# Nanobody variants against pseudo histidine-containing phosphotransfer protein 2

An aspartate stands out beside a run of hydrophobic side chains on a largely helical face of the target, pseudo histidine-containing phosphotransfer protein 2 from flowering plants (Magnoliopsida). All structures, and the effect of every sequence change, are inferred from computation rather than measured.

Target sequence: MEYSNLRRQIIFMKKNLFDQGYLDEQFNQLEELQDESSPNFVEEVAALFFKDSSRLLTNIEQAIDKYPQDFYRLDSLVQQLKGSGSSIGALRMKNECSVFKVNCNDRNLEGCRRSLQKMKREHATLKQKLESYFQLLRQVGPRDYAVSSRK

Starting nanobody: QVQLVETGGGLVQPGGSLRLSCTASGYTFGSYGMNWVRQAPGKGLEWLSGITTSGSKTYYVDSVKGRFTISRDNAKNTLYLQMNSLQPDDTAVYFCARALFFSPNLEAFDYWGQGTQVTVSS

Structure prediction before any mutation:
Amino acid sequence: MEYSNLRRQIIFMKKNLFDQGYLDEQFNQLEELQDESSPNFVEEVAALFFKDSSRLLTNIEQAIDKYPQDFYRLDSLVQQLKGSGSSIGALRMKNECSVFKVNCNDRNLEGCRRSLQKMKREHATLKQKLESYFQLLRQVGPRDYAVSSRK
Amino acid sequence: QVQLVETGGGLVQPGGSLRLSCTASGYTFGSYGMNWVRQAPGKGLEWLSGITTSGSKTYYVDSVKGRFTISRDNAKNTLYLQMNSLQPDDTAVYFCARALFFSPNLEAFDYWGQGTQVTVSS
Repeated sequence: MEYSNLRRQIIFMKKNLFDQGYLDEQFNQLEELQDESSPNFVEEVAALFFKDSSRLLTNIEQAIDKYPQDFYRLDSLVQQLKGSGSSIGALRMKNECSVFKVNCNDRNLEGCRRSLQKMKREHATLKQKLESYFQLLRQVGPRDYAVSSRK
Repeated sequence: QVQLVETGGGLVQPGGSLRLSCTASGYTFGSYGMNWVRQAPGKGLEWLSGITTSGSKTYYVDSVKGRFTISRDNAKNTLYLQMNSLQPDDTAVYFCARALFFSPNLEAFDYWGQGTQVTVSS
């Protein structure tokens, strides 16, 4: 059945997102808050995350170029990105933000530059994967919303 | 510089009510989700409630649903928590906290207030 296959694809895709470390348990907590009065809540929060994280990544890149020795500024900006990632359970993004913070504490500018490039790649990859996940969810409709809120 | 200041705490009898306020400065208040968190004596931090940037959606932990109401006035840069039917185990320090969007994940909070004490005692 196409409907049963879509449900299985959703479960499998979500499992892979967790197994590959793109998401952590905070994503499940976010899905548990979604209900009939806010049926697109998780997708809306993800959209806010990608908007905010894109802005923060641009700000970090500009700060590295304009103020390369101001590690306090760099640490502050990446802390905001780490907090944003924590809101949706973006585990790979959170982990790379932590690496960036270590490089800031060590005043390792080259390490910060490498970490920024990794963050940009993880950001783009997560965006693609979540867009695919939400597209699949939209195909099954609201009746199967409960499937997405399970691990 | 981001600053969050809670007020409105105090001593109240069981069954009583209090309204907490959190005044924000140093950022565009309406662009961020806001949360209430408490810490009871000898216990860890407990997320209680969150509100969207516009105030259009609110969320609560089960233990306070129906008793507590979160709201915000973006024109006054102020977050509120109306607490009704207070009981002794509501005794705690209450904090407001900022996140990109509201979040039950305490790691997502980048700025916290200093807290205001609420004591529910006969």

Numbering is sequential along each chain and follows no antibody scheme. Each candidate derives from the parent, the best design up to that point.

(1) The changes are p.Tyr32Trp in CDR1 and p.Asp110Tyr in CDR3. Predicted affinity for the target worsens. In the parent, Tyr32 grazes target Arg55 and Asp110 grazes target Gln80. The candidate cannot be placed reliably on the target. The larger rings may crowd the interface, but their effects cannot be separated.

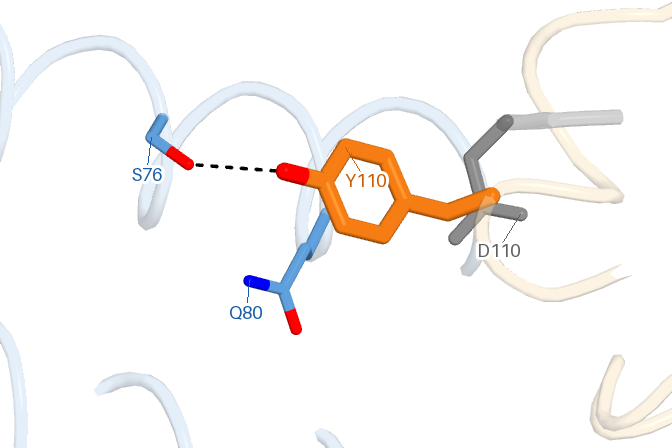
Binder change p.Asp110Tyr is shown with target Ser76 and Gln80, with the old side chain gray, the new one orange and target residues blue. Throughout, dashed lines are the polar contacts of just the one model drawn; the discussion ignores those that don't recur across predictions.

(2) Together, p.Phe102Val and p.Asn105Ala in CDR3 leave predicted binding about as strong as before. Phe102 rests on target Leu33, whereas Val102 only brushes target Phe41 and Val45; Ala105 settles against target Gln26. The pose shifts, and binder Tyr59 and Leu100 lose packing. Gains elsewhere may compensate, including framework Trp47 against target Leu33 and a salt bridge from framework Lys65 to target Asp35. The parent is retained.

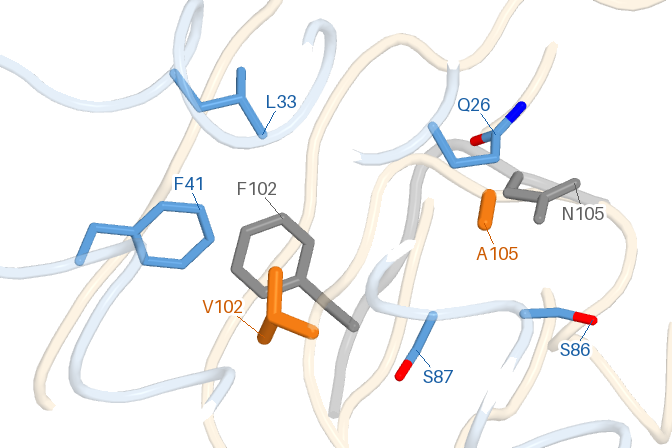
Changes p.Asn105Ala and p.Phe102Val are shown with target Gln26, Leu33 and Phe41.

(3) Against the parent, p.Leu100His in CDR3 is predicted to give a poorer binder. Leu100 lies against target Phe49, Asp52 and Ser84, while the histidine variant has no dependable pose. A polar ring probably suits the surface around target Phe49 less well than an aliphatic side chain does.

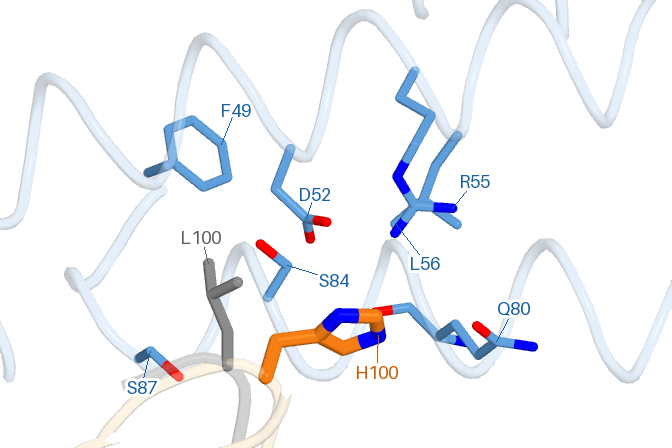
Change p.Leu100His is shown with target Phe49, Asp52 and Ser84.

(4) The changes are p.Phe102Leu and p.Ser103Asp in CDR3. Computed affinity falls. The parent's Phe102 contacts target Leu33, and its Ser103 skims target Ser87; the new contacts are unresolved. Either losing the ring or bringing a charge near the interface could be responsible.

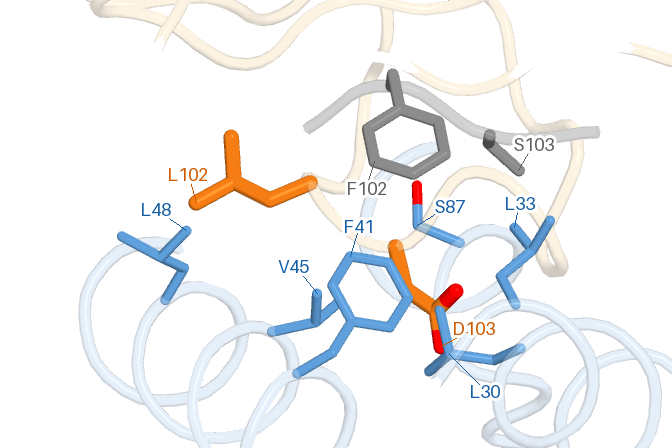
Changes p.Phe102Leu and p.Ser103Asp are overlaid on the parent's pose, with target Leu33, Phe41 and Ser87.

(5) Combining p.Lys57Thr in CDR2 with p.Phe102Ile in CDR3 renders the nanobody less potent in modelled binding. The parent's Lys57 just reaches target Ser37 and Ser38, and the candidate's placement is uncertain. Threonine lacks that reach, and branched isoleucine may cover target Leu33 less well than a flat ring.

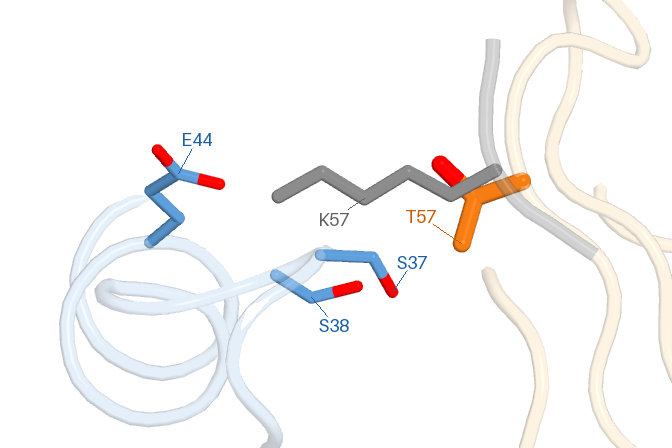
Change p.Lys57Thr is shown with target Ser37, Ser38 and Glu44.

(6) Against the parent, p.Phe102Met with p.Glu107Gln in CDR3 is predicted to weaken binding. Binder Glu107 forms a salt bridge with target Lys94 that neutral glutamine cannot reproduce, and methionine removes the ring beside target Leu33. No trustworthy pose emerges, and either loss may matter.

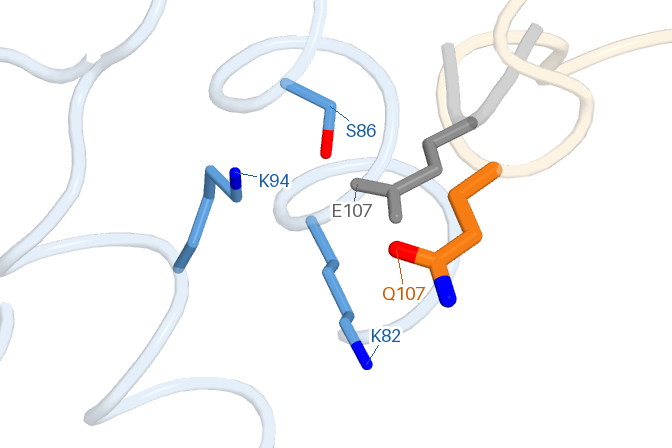
Change p.Glu107Gln is shown with target Lys82, Ser86 and Lys94.

(7) The change is p.Phe101Ala in CDR3. Predicted affinity improves. Alanine still meets target Phe41 and Val45, from a shifted pose. Binder Tyr32 gains packing against target Leu48, while binder Leu100 gives up target Asp52 for packing and a backbone hydrogen bond with target Ser87. The smaller side chain plausibly lets the loop seat better. This candidate becomes the parent.

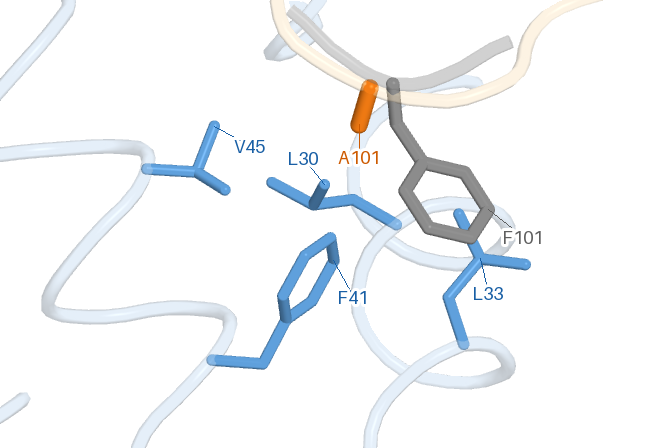
Change p.Phe101Ala is shown with target Phe41 and Val45, with the earlier binder overlaid on the new pose.

(8) Together, p.Ala99Gly and p.Glu107Arg in CDR3 render predicted binding far weaker. In this parent, Ala99 lightly contacts target Ser87, and Glu107 skirts target Lys82, Gly83 and Ser86. The candidate's pose is unresolved. Glycine may loosen the loop, and nearby target lysines may repel the arginine.

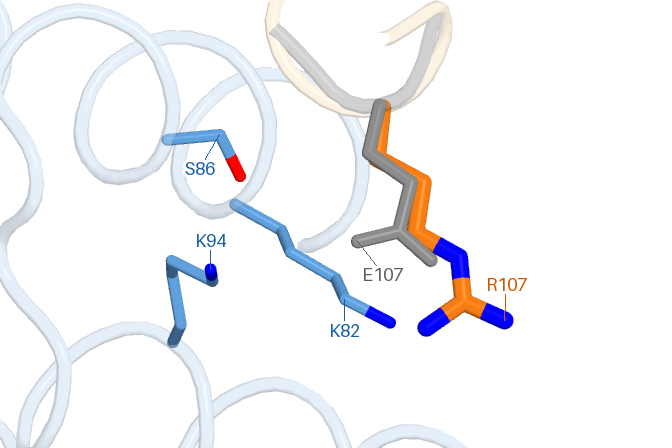
Change p.Glu107Arg is overlaid on the parent's pose, with target Lys82, Ser86 and Lys94.

(9) Against the parent, p.Gly33Ala in CDR1 with p.Phe102Tyr in CDR3 is predicted to give a far better binder. Binder position 33 makes no consistent target contact before or after, and tyrosine rests on target Leu33 as phenylalanine does. Target Ser87 loses its hydrogen bond with binder Leu100 and its packing with binder Ala108, so the contacts do not explain the gain. Both changes are carried forward.

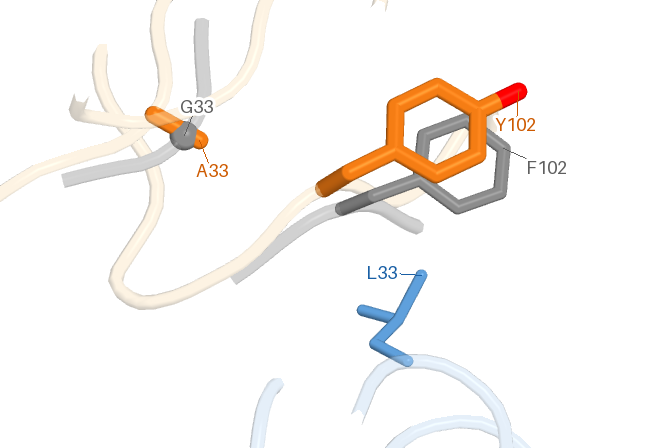
Changes p.Phe102Tyr and p.Gly33Ala are shown with target Leu33.

(10) The changes are p.Leu100Gln and p.Tyr111Gln in CDR3. Expected affinity drops sharply. The parent's Leu100 nestles among target Leu48, Phe49, Ser84 and Ser87, and its Tyr111 both packs against and hydrogen-bonds to target Gln80. The candidate has no reliable placement, perhaps because glutamine offers too little nonpolar surface at one or both sites.

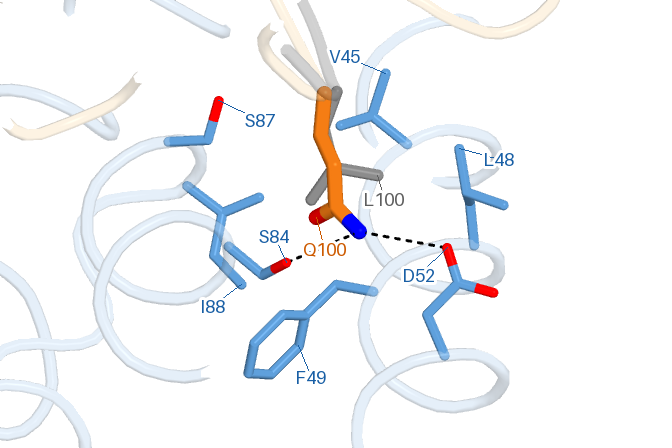
Change p.Leu100Gln is shown with target Leu48, Phe49, Ser84 and Ser87.

(11) Combining p.Leu100Trp and p.Tyr102Leu in CDR3 renders the nanobody far less potent in modelled binding. Its contacts cannot be assigned. Tryptophan is hydrophobic but may be too large for the space between target Phe49 and Ser84, and leucine removes the aromatic face from target Leu33.

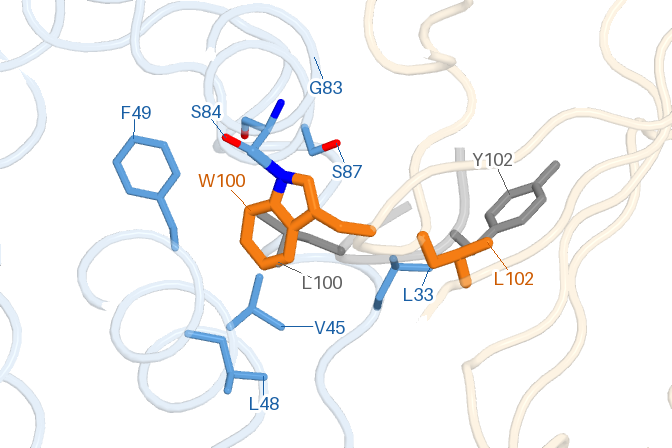
Changes p.Leu100Trp and p.Tyr102Leu are shown with target Leu33, Leu48, Phe49 and Ser84.

(12) Against the parent, p.Tyr32Phe in CDR1 is predicted to give a far poorer binder. Both rings lie against target Leu48, but only tyrosine hydrogen-bonds to target Asp52. Because the hydroxyl is the sole difference, this bond probably matters greatly: a partly covered carboxylate is costly without a donor.

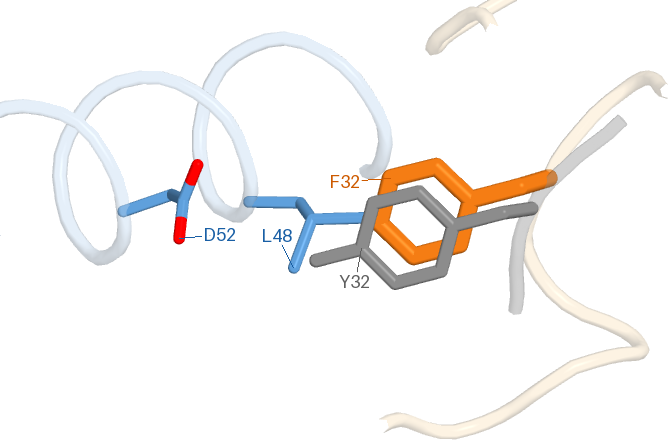
Change p.Tyr32Phe is shown with target Leu48 and Asp52.

(13) The changes are p.Ala101Leu and p.Tyr111Leu in CDR3. Computed affinity worsens greatly. The parent's Ala101 sits against target Phe41, and the candidate's pose is uncertain. Added bulk may hinder seating, consistent with candidate 7, but Leu111 also lacks the hydroxyl that bonds to target Gln80.

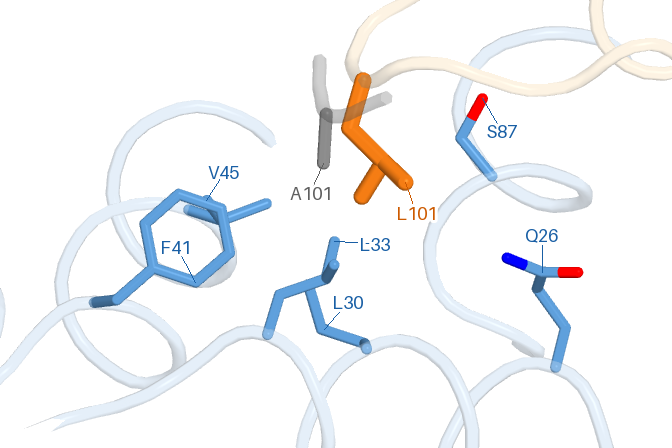
Change p.Ala101Leu is shown with target Leu30, Phe41 and Val45.

(14) Together, p.Thr53Ser in CDR2 and p.Ala108Asp in CDR3 render predicted binding stronger. Binder position 53 has no lasting target contact in either form. Ala108 touches target Ser86 and makes a backbone hydrogen bond with target Ser87; Asp108 packs against both and hydrogen-bonds to target Gln26 and Ser86. Binder Asp110 also gains contact with target Ser84. The carboxylate appears to suit these polar donors, although neither change is tested alone. Both are carried forward.

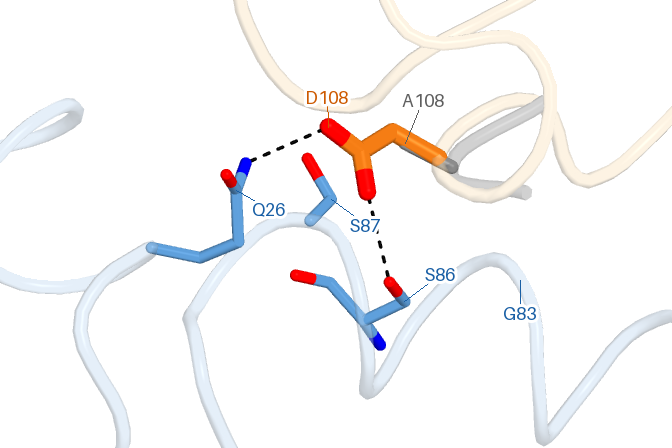
Change p.Ala108Asp is shown with target Gln26, Ser86 and Ser87.

(15) Against the parent, p.Tyr59Phe in CDR2 is predicted to reduce affinity. Tyr59 only grazes target Leu33, and phenylalanine keeps no stable contact. So marginal a contact does not readily explain the decline.

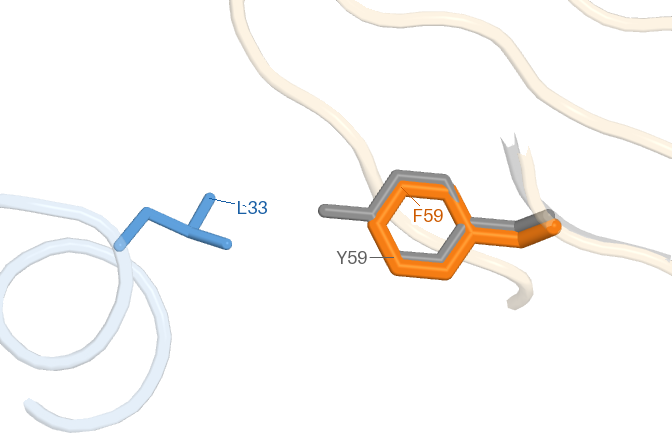
Change p.Tyr59Phe is shown with target Leu33.

(16) The changes are p.Arg98Tyr and p.Glu107Met in CDR3. Predicted affinity falls steeply. The parent's Arg98 forms a salt bridge with target Asp52, while its Glu107 brushes target Gly83, Ser86 and Lys94. The candidate cannot be positioned with confidence. Losing the salt bridge is a plausible cause, though the second change may contribute.

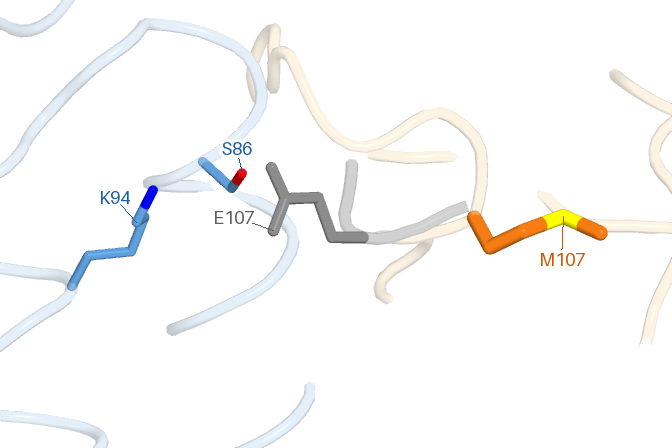
Change p.Glu107Met is overlaid on the parent's pose, with target Ser86 and Lys94.

Candidate 14 is the best design overall, with a confidently modelled interface and far better predicted binding than the start. It carries p.Gly33Ala, p.Thr53Ser, p.Phe101Ala, p.Phe102Tyr and p.Ala108Asp.

Final nanobody: QVQLVETGGGLVQPGGSLRLSCTASGYTFGSYAMNWVRQAPGKGLEWLSGITSSGSKTYYVDSVKGRFTISRDNAKNTLYLQMNSLQPDDTAVYFCARALAYSPNLEDFDYWGQGTQVTVSS

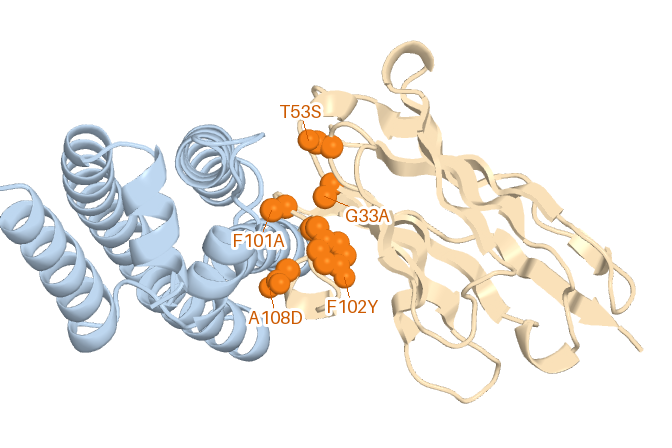
The final complex is shown with the target pale blue, the binder pale orange and side chains that differ from the start as orange spheres.

On the hydrophobic part of the site, the predictions favor a binder with closely fitted side chains: leucine at 100 against target Leu48 and Phe49, a small residue at 101 against target Phe41 and Val45, and tyrosine at 102 on target Leu33, tested together with binder Ala33. On the polar part, they favor a hydroxyl-bearing ring at 32 and arginine at 98 for target Asp52, tyrosine at 111 for target Gln80, and aspartate at 108 for target Gln26 and Ser86. They also favor keeping binder Tyr59.

Single changes argue against histidine at 100, phenylalanine at 101 and removal of the hydroxyl at 32 or 59. Paired changes argue more tentatively against glutamine or tryptophan at 100, most aliphatic residues at 102, and replacement of binder Arg98, Glu107 or Tyr111.